# Reading a nanobody interface on a MaoC-like protein

The target is a bacterial MaoC-like domain-containing protein, possibly just one domain of it, and the binder is a 120-residue nanobody.

Target sequence: MPPTHISIDRSLTQAEFDLFARLSGDDNPIHVDPDFSSRTRFGRTVAHGLFLCSILRGLAGQVRPGSRQVSKDVRFPAPTYTGEMMRFSAELVEEADGVAQVAVKAERVADGVVTCEGMFEMGAAA

Starting design: QVQLQESGGGLVQAGGSLRLSCAASGSLFDFVFLGWYRQAPGKQRELVAAILLDGSIRYANSVKGRFTISRDNAANTVYLQMNSLKPEDTAVYYCNVVEPSPLLRLEEYWGQGTQVTVSS

The two are predicted to dock like this:
């Protein structure tokens, strides 16, 4: 039975940010250059928003196995840094006509700050 | 574990066309990146074309307007349509897929490659 709510706690690494920069083509130094980032208002490298979405899509897939993402509507209220324990979660909110509405969130465990949140629509895989 | 099988390579004269296919044995529906790379003798492997999670598509400048990447979700397959081929397109072409593992780490998978040779 797939869960209706799932979460995992894990920290992210600079190697993962670097990989995602290569894949996406977005190699803005705020994601990949710690020295440059130390001089920004963030002070550290920050994750790409789309990388966070890839993690959350993986969780949504565990809530609805075999599904594909039909749409997403997310926001990024705060940056996500390496080395900090993050809680990634997905929760089935509603399901109708073969489409599931899955609420997703990334939050920092230490202080509860939300760094990504929104809704994924998950449909049946063809 | 995703396994990738490329096909469609071969010998073609300049100006010709080839269609490469990359069939996946696992799920592509969780992908973060679906792409084609190529490596010519003595050169570094380079990105040719890619589809990202948000549906955006990237092409190398050297192939824009000549190559088209696409996917067929039902067939679990990624394609590269290569038109107006030039001798400089000669390379081994590799399919590349990145998707999250069950532990939500990004896992990168590569095919074995398919040779494309464009003669003048």
């Amino acid at each position: 039975m797939p869960p209706t709510h799932i979460s995992i706690d894990r920290s992210l690494t600079q190697a993962e940010f670097d990989l995602f920069a290569r894949l996406s083509g977005d190699d803005n130094p705020i994601h990949v250059d710690p020295d440059f980032s130390s001089r920004t208002r963030f002070g550290r490298t920050v994750a790409h928003g789309l990388f966070l979405c890839s993690i959350l899509r993986g969780l949504a897939g565990q809530v609805r196995p075999g599904s594909r993402q039909v749409s997403k509507d997310v926001r990024f209220p705060a940056p996500t840094y390496t080395g900090e324990m993050m809680r990634f979660s997905a929760e089935l909110v509603e399901e109708a006509d073969g489409v599931a509405q899955v609420a997703v969130k990334a939050e920092r465990v230490a202080d509860g700050v939300v760094t990504c949140e929104g809704m994924f629509e998950m449909g049946a895989a063809a | 574990q995703v396994q990738l099988q490329e096909s469609g390579g071969g010998l073609v004269q300049a100006g010709g066309s080839l269609r490469l296919s990359c069939a996946a044995s696992g799920s592509l529906f969780d992908f973060v990146f679906l792409g084609w790379y190529r490596q010519a003798p003595g050169k570094q492997r380079e990105l040719v074309a890619a589809i990202l999670l948000d549906g955006s598509i990237r092409y190398a400048n050297s192939v824009k307007g000549r190559f088209t990447i696409s996917r067929d979700n039902a067939a679990n397959t990624v394609y590269l349509q290569m038109n107006s081929l030039k001798p400089e397109d000669t390379a081994v072409y590799y399919c590349n897929v990145v998707e999250p593992s069950p532990l939500l780490r990004l896992e990168e998978y590569w095919g074995q490659g398919t040779q494309v040779t464009v003669s003048s």

Residues are numbered sequentially along each chain, with no antibody numbering scheme. Every structure and binding outcome here comes from computation rather than experiment.

The starting design sits against a largely helical face of the target. In CDR1, Val32 and Phe33 rest on the target's Phe20 and Leu23, respectively. In CDR2, Leu53 lies against the target's Leu50, Cys53, Ser54 and Arg57. CDR3 sets Leu104 and Leu106 into a hydrophobic patch, while the binder's Tyr37 and Glu108 make polar contacts with the target's Arg22.

Each trial makes substitutions in the parent, meaning the best design so far, and is compared with it.

## CDR1 and CDR2 against the helices

Where does the F33Y/L53D variant land relative to the starting design?

Prediction: Far above it. Like the old phenylalanine, CDR1's Tyr33 touches the target's Leu23, but it also reaches Phe20 and hydrogen-bonds to Ser54. In CDR2, Asp53 trades leucine's nonpolar contacts with the target's Leu50 and Cys53 for a hydrogen bond to Ser54 and a salt bridge with Arg57. Satisfying these polar groups plausibly helps, though this trial cannot divide the credit. The variant becomes the parent.

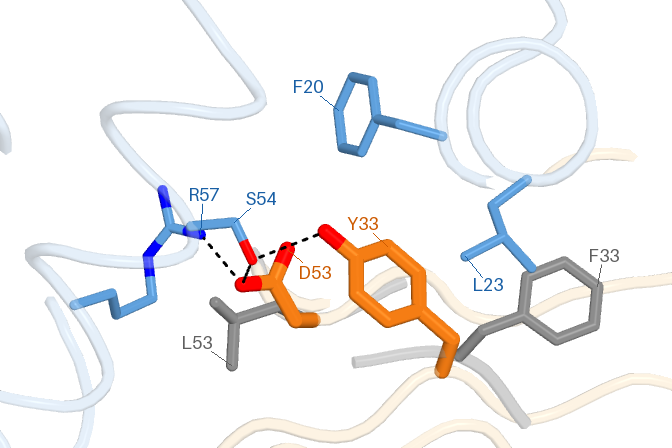
F33Y and L53D by the target's Phe20, Leu23, Ser54 and Arg57, with the old binder laid onto the new pose, old side chains gray, new ones orange and target residues blue. These views use one predicted model apiece and draw its polar contacts as dashes; the discussion ignores those that don't recur across predictions.

## Contacts across the three loops

Does D30T/F31I/R58S/R105L leave the binder binding better or worse than the parent?

Prediction: Much worse. In the parent, CDR1's Asp30 hydrogen-bonds to the target's Gly66 backbone, and Phe31 rests on its Arg57, Gly61, Arg68 and Met122. CDR2's Arg58 bonds to the backbone of the target's Arg22 and Leu23, and CDR3's Arg105 leans on its Arg10. The variant has no reliable pose, so its contacts are unknown and no single substitution can be blamed.

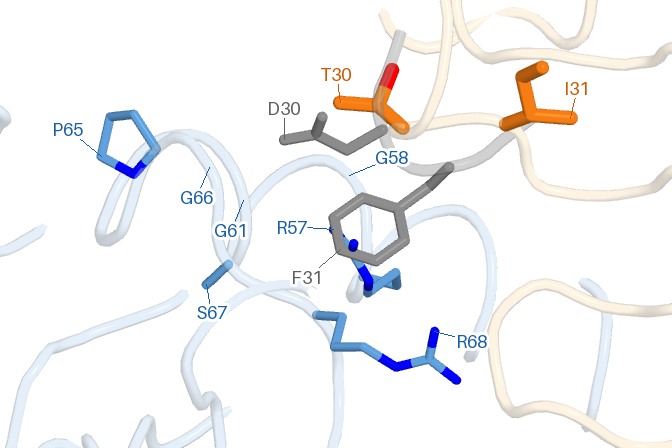
D30T and F31I, with target residues including Arg57, Gly61, Gly66 and Arg68.

If we swap in R58K/R105G, does the binder hold onto the target any differently?

Prediction: Yes, it loses much of its hold. No convincing pose emerges. Lysine keeps the charge at binder position 58 but lacks arginine's broad guanidinium group, which can bond to two backbone carbonyls at once. Glycine at 105 removes the side chain that lay against the target's Arg10. Either loss could matter.

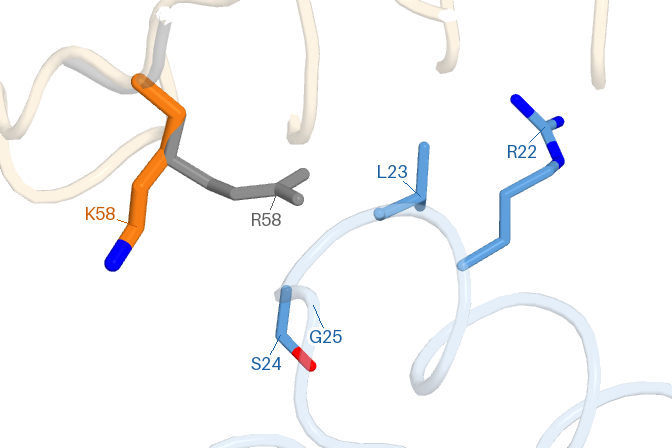
R58K by the target's Arg22, Leu23, Ser24 and Gly25, with the variant laid onto the parent's pose.

Does D30E/L103V/R105S/L106I leave binding unchanged?

Prediction: No, binding drops sharply. In the parent's CDR3, Leu103 only grazes the target's Ile8 and Arg10, while Leu106 sits against its Leu19 and Phe51. Three of these swaps look conservative, but glutamate lengthens the side chain that bonds to the target's Gly66, and valine and isoleucine branch closer to the backbone than leucine. Arg105 is lost too. Without a trustworthy pose, the cause stays open.

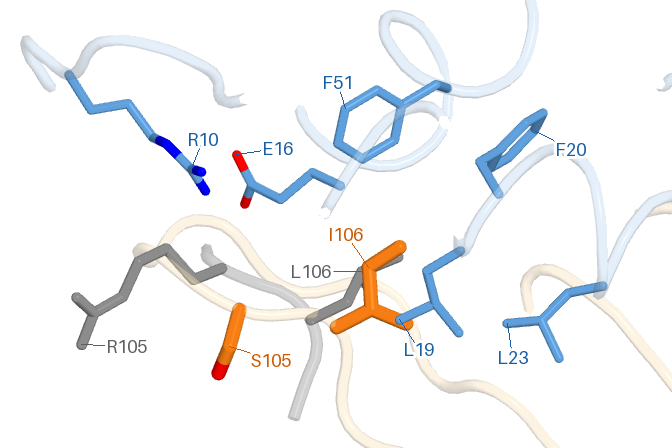
R105S and L106I, with target residues including Arg10, Glu16, Leu19 and Phe51.

Does Y33T/L52Y/L104S/L106I raise binding?

Prediction: It doesn't; it lowers it greatly. The parent's Leu104 nestles among the target's Ile8, Ile55, Gly58 and Leu59, a surface that small, polar serine would cover poorly. The binder also loses the Tyr33 ring, reshapes Leu106 and gains bulk at 52, where leucine only brushed the target's Leu23 and Ser24. Lost hydrophobic packing is a reasonable guess, but there is no dependable pose to check.

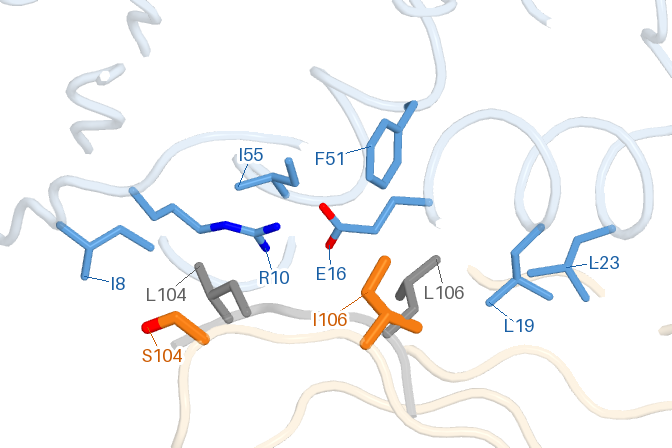
L104S and L106I near the target's Ile8, Leu19, Phe51 and Ile55, with the variant laid onto the parent's pose.

Where does D53T/L104F land relative to the parent?

Prediction: Far below it. Thr53 makes no lasting contact, giving up aspartate's bonds to the target's Ser54 and Arg57. Phe104 stays in the hydrophobic patch and keeps the backbone hydrogen bond to the target's Arg10, exchanging its Ile55 contact for Gln62. The binder's Phe31 also loses several contacts. The missing salt bridge is a likely contributor, though it is not isolated here.

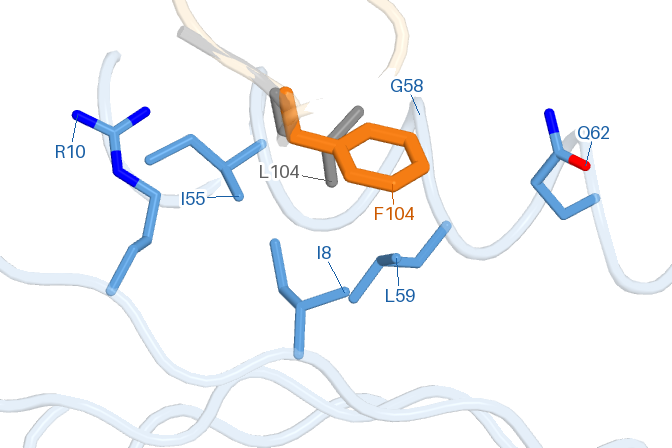
L104F among the target's Ile8, Arg10, Ile55, Gly58, Leu59 and Gln62.

## The CDR3 loop and its CDR1 neighbours

Does S101G leave binding better or worse than the parent's?

Prediction: Better. Neither serine nor glycine at this CDR3 position makes steady contact with the target. Further along the loop, Leu103 settles against the target's Arg10, and Arg105 gains a hydrogen bond to its Ser11 backbone and a salt bridge with its Glu16, although Leu106 leaves its Phe51. Glycine's backbone freedom may let the loop seat itself more comfortably. S101G is carried forward.

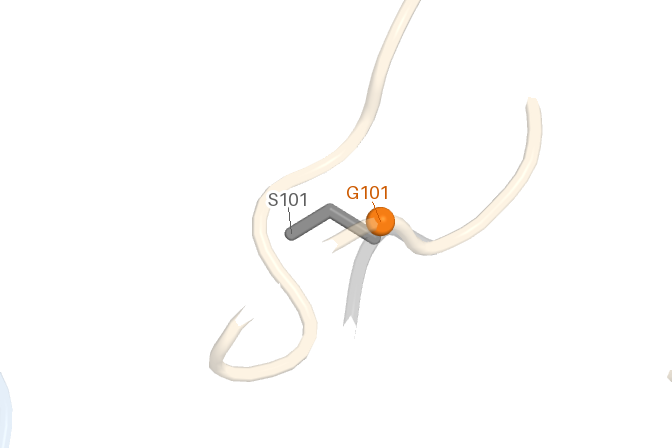
S101G, with no target residue close enough to be drawn.

With F31I/L103F/R105K/L106V swapped in, does the binder hold on any differently?

Prediction: Yes, its hold is far weaker. The parent's Phe31 touches the target's Arg57, Gly61 and Met122, while Leu103, Arg105 and Leu106 together cover its Ile8, Arg10, Ser11, Glu16 and Leu19. Each replacement keeps its chemical class but changes shape, and no credible pose results. Every variant that replaces Arg105 has lost its pose, though always alongside other substitutions.

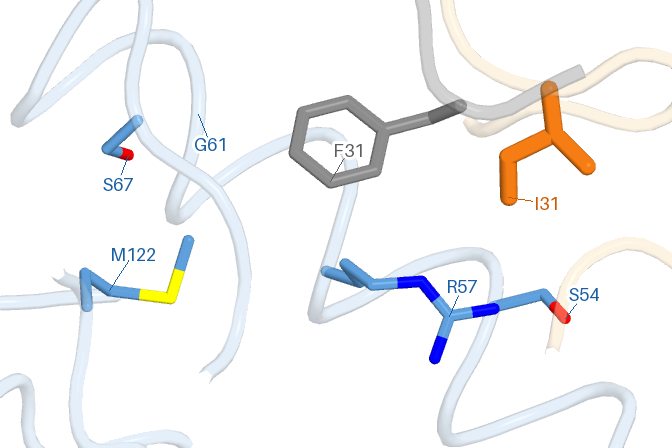
F31I, with the target's Ser54, Arg57, Gly61, Ser67 and Met122.

Does Y33A/E99K/P100L/P102E leave binding unchanged?

Prediction: No, binding goes up. Ala33 still touches the target's Leu23 but gives up tyrosine's contacts with Phe20 and Ser54, both of which the binder's Val32 now reaches. Phe31 loses its contacts with the target's Arg57, Gly61 and Met122. In CDR3, positions 99 and 102 have no steady contact before or after, and Leu100 just skims the target's Ser54, Ile55 and Gly58.

The contacts do not readily explain the gain. Removing two prolines may relax the loop, but no substitution is tested alone. All four pass into the new parent.

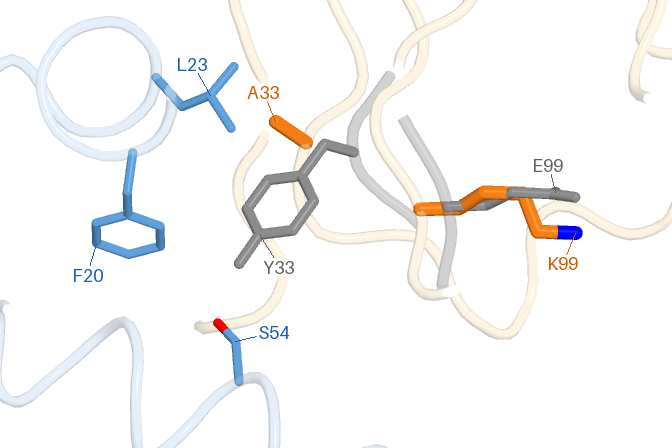
Y33A and E99K, with the target's Phe20, Leu23 and Ser54.

## CDR2 and the rim of the interface

Does D54N raise binding?

Prediction: It doesn't; binding is flat. The binder's Asp54 only brushes the target's Leu50 and Arg57, and asparagine does the same. The charge seems to contribute little here, despite the nearby arginine. The parent stays.

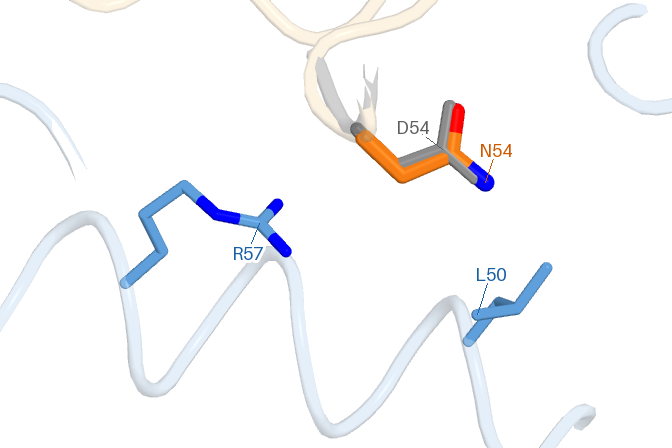
D54N beside the target's Leu50 and Arg57.

Where does L52A/D53L/D54E/V98M land relative to the parent?

Prediction: Far below it. In CDR2, Ala52 loses leucine's contact with the target's Ser24, and Glu54 makes no steady contact. Leu53 still touches the target's Arg57 but can form neither the salt bridge nor the hydrogen bond to Ser54. CDR3's Met98 covers the target's Leu19 and Leu23, as valine did. The most visible damage is therefore in CDR2.

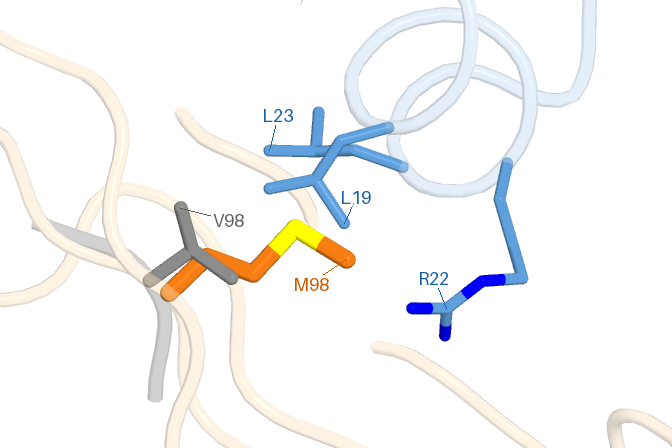
V98M by the target's Leu19, Arg22 and Leu23.

With F29H, does the binder grip the target more or less tightly than the parent does?

Prediction: Neither; binding looks about equal. CDR1's Phe29 lies on the target's Gly66 and Ser67, whereas histidine finds no lasting partner. This peripheral contact appears dispensable. The parent keeps Phe29.

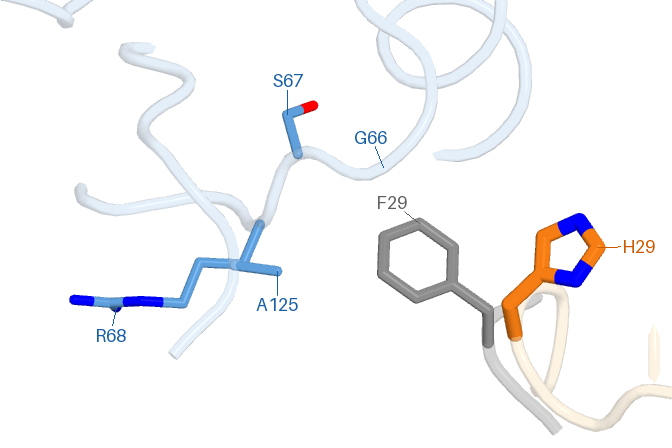
F29H near the target's Gly66, Ser67, Arg68 and Ala125.

If we swap in D53L alone, does the binder hold on any differently?

Prediction: Yes, it loses hold. Leucine touches the target's Ser54 and Arg57, but aspartate's hydrogen bond and salt bridge are gone. This isolates position 53 and suggests that polar pairing is worth more here than nonpolar contact. The drop is smaller than with L52A/D53L/D54E/V98M, so the other substitutions probably added to that loss.

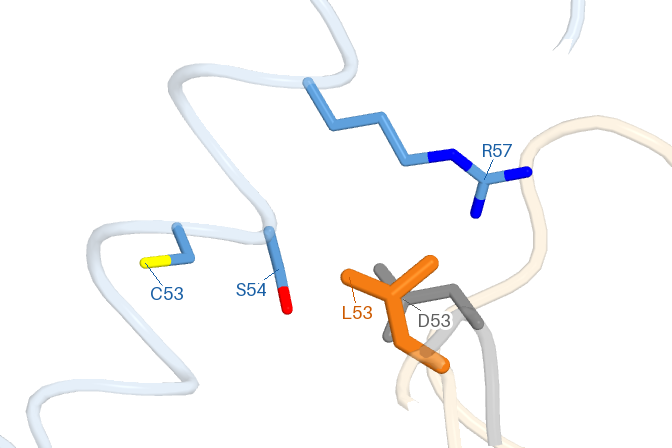
D53L against the target's Cys53, Ser54 and Arg57.

Does D54S leave binding unchanged?

Prediction: Yes, essentially unchanged. Serine gives up aspartate's faint contact with the target's Leu50 and Arg57 at no evident cost. As with asparagine, binder position 54 seems to manage without a charge. The parent stays.

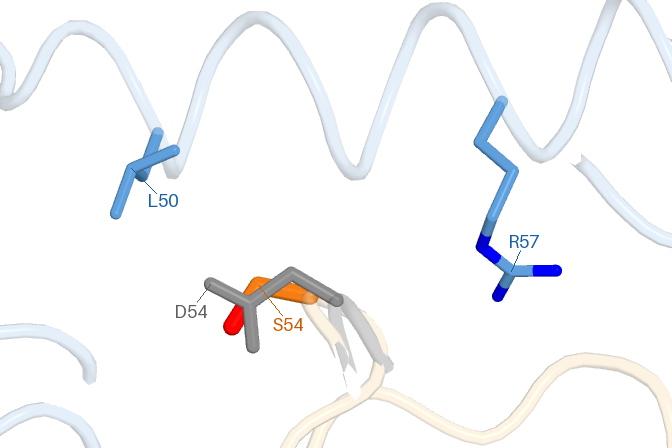
D54S, with the target's Leu50 and Arg57.

## The hydrophobic patch and the adjoining helix

Does L104Y raise binding?

Prediction: It doesn't; binding stays level. Tyrosine keeps leucine's contacts with the target's Ile8 and Leu59 and the backbone bond to Arg10, while touching Gly58 in place of Ile55. The patch apparently accepts a ring, which hints that D53T was the greater problem in D53T/L104F, though that involved a different ring and parent. Leu104 is retained.

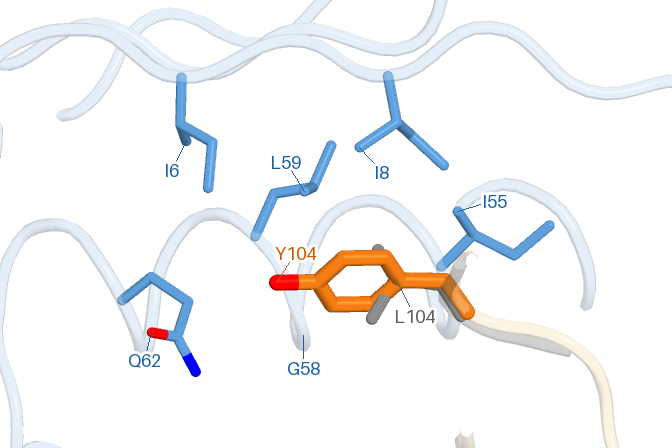
L104Y among target residues including Ile8, Ile55, Gly58 and Leu59.

Where does D53N/L100N land relative to the parent?

Prediction: Below it. Asn53 resembles aspartate in shape but is neutral, and it merely rests on the target's Ser54, without the hydrogen bond or the Arg57 salt bridge. Asn100 replaces leucine's glancing contacts with a hydrogen bond to the target's Ser54 backbone. The two effects are not separated, but the loss fits a need for negative charge at 53. The parent stays.

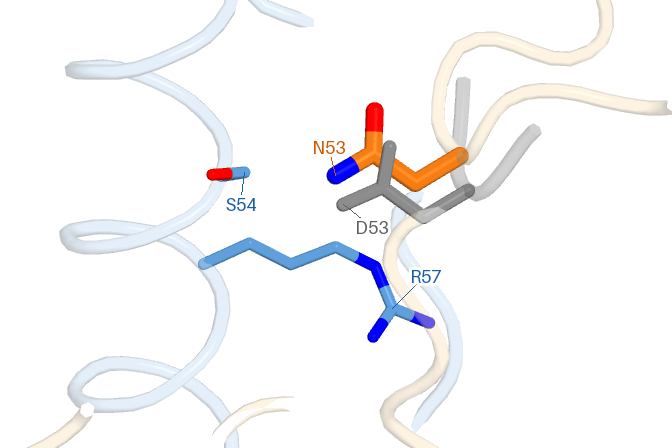
D53N beside the target's Ser54 and Arg57.

## What this target wants from a binder

The best design comes from the Y33A/E99K/P100L/P102E trial. It differs from the start by F33A/L53D/E99K/P100L/S101G/P102E, and is predicted to bind far better, with a confidently modelled interface.

Final design: QVQLQESGGGLVQAGGSLRLSCAASGSLFDFVALGWYRQAPGKQRELVAAILDDGSIRYANSVKGRFTISRDNAANTVYLQMNSLKPEDTAVYYCNVVKLGELLRLEEYWGQGTQVTVSS

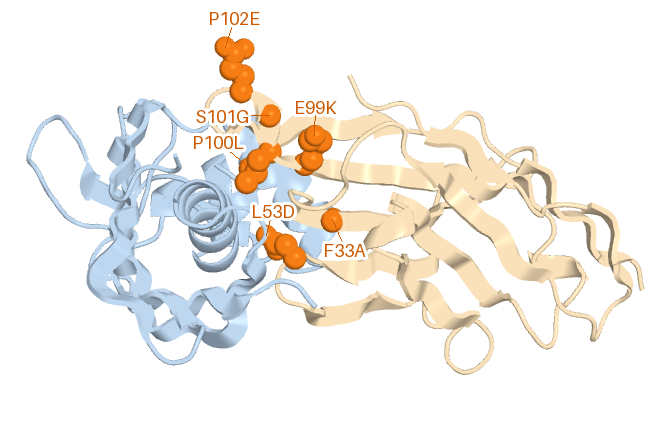
The whole final complex, with the target pale blue, the binder pale orange and side chains that differ from the start as orange spheres.

The predictions most clearly favor aspartate at binder position 53, paired with the target's Ser54 and Arg57. Every variant that replaces it fares worse. They also favor glycine over serine at 101, probably for its effect on the loop.

Hydrophobic side chains carry much of the remaining modelled interface. The binder's Val32 covers the target's Phe20, Val98 its Leu19 and Leu23, and Leu106 its Leu19 and Phe51. Position 104 suits a large side chain, leucine or tyrosine, against the target's Ile8 and Leu59. Alanine suffices at 33 in the final design, and positions 29 and 54 tolerate the single swaps tried.

Around the target's Arg22, the binder's Tyr37 supplies a hydrogen bond, Glu108 a salt bridge and Arg58 hydrogen bonds to the backbone. The predictions favor keeping Arg58, Arg105 and Leu106, although that evidence comes only from combined substitutions. Above all, they argue against removing the charge at 53 or reshaping several contacting side chains at once, even with conservative swaps.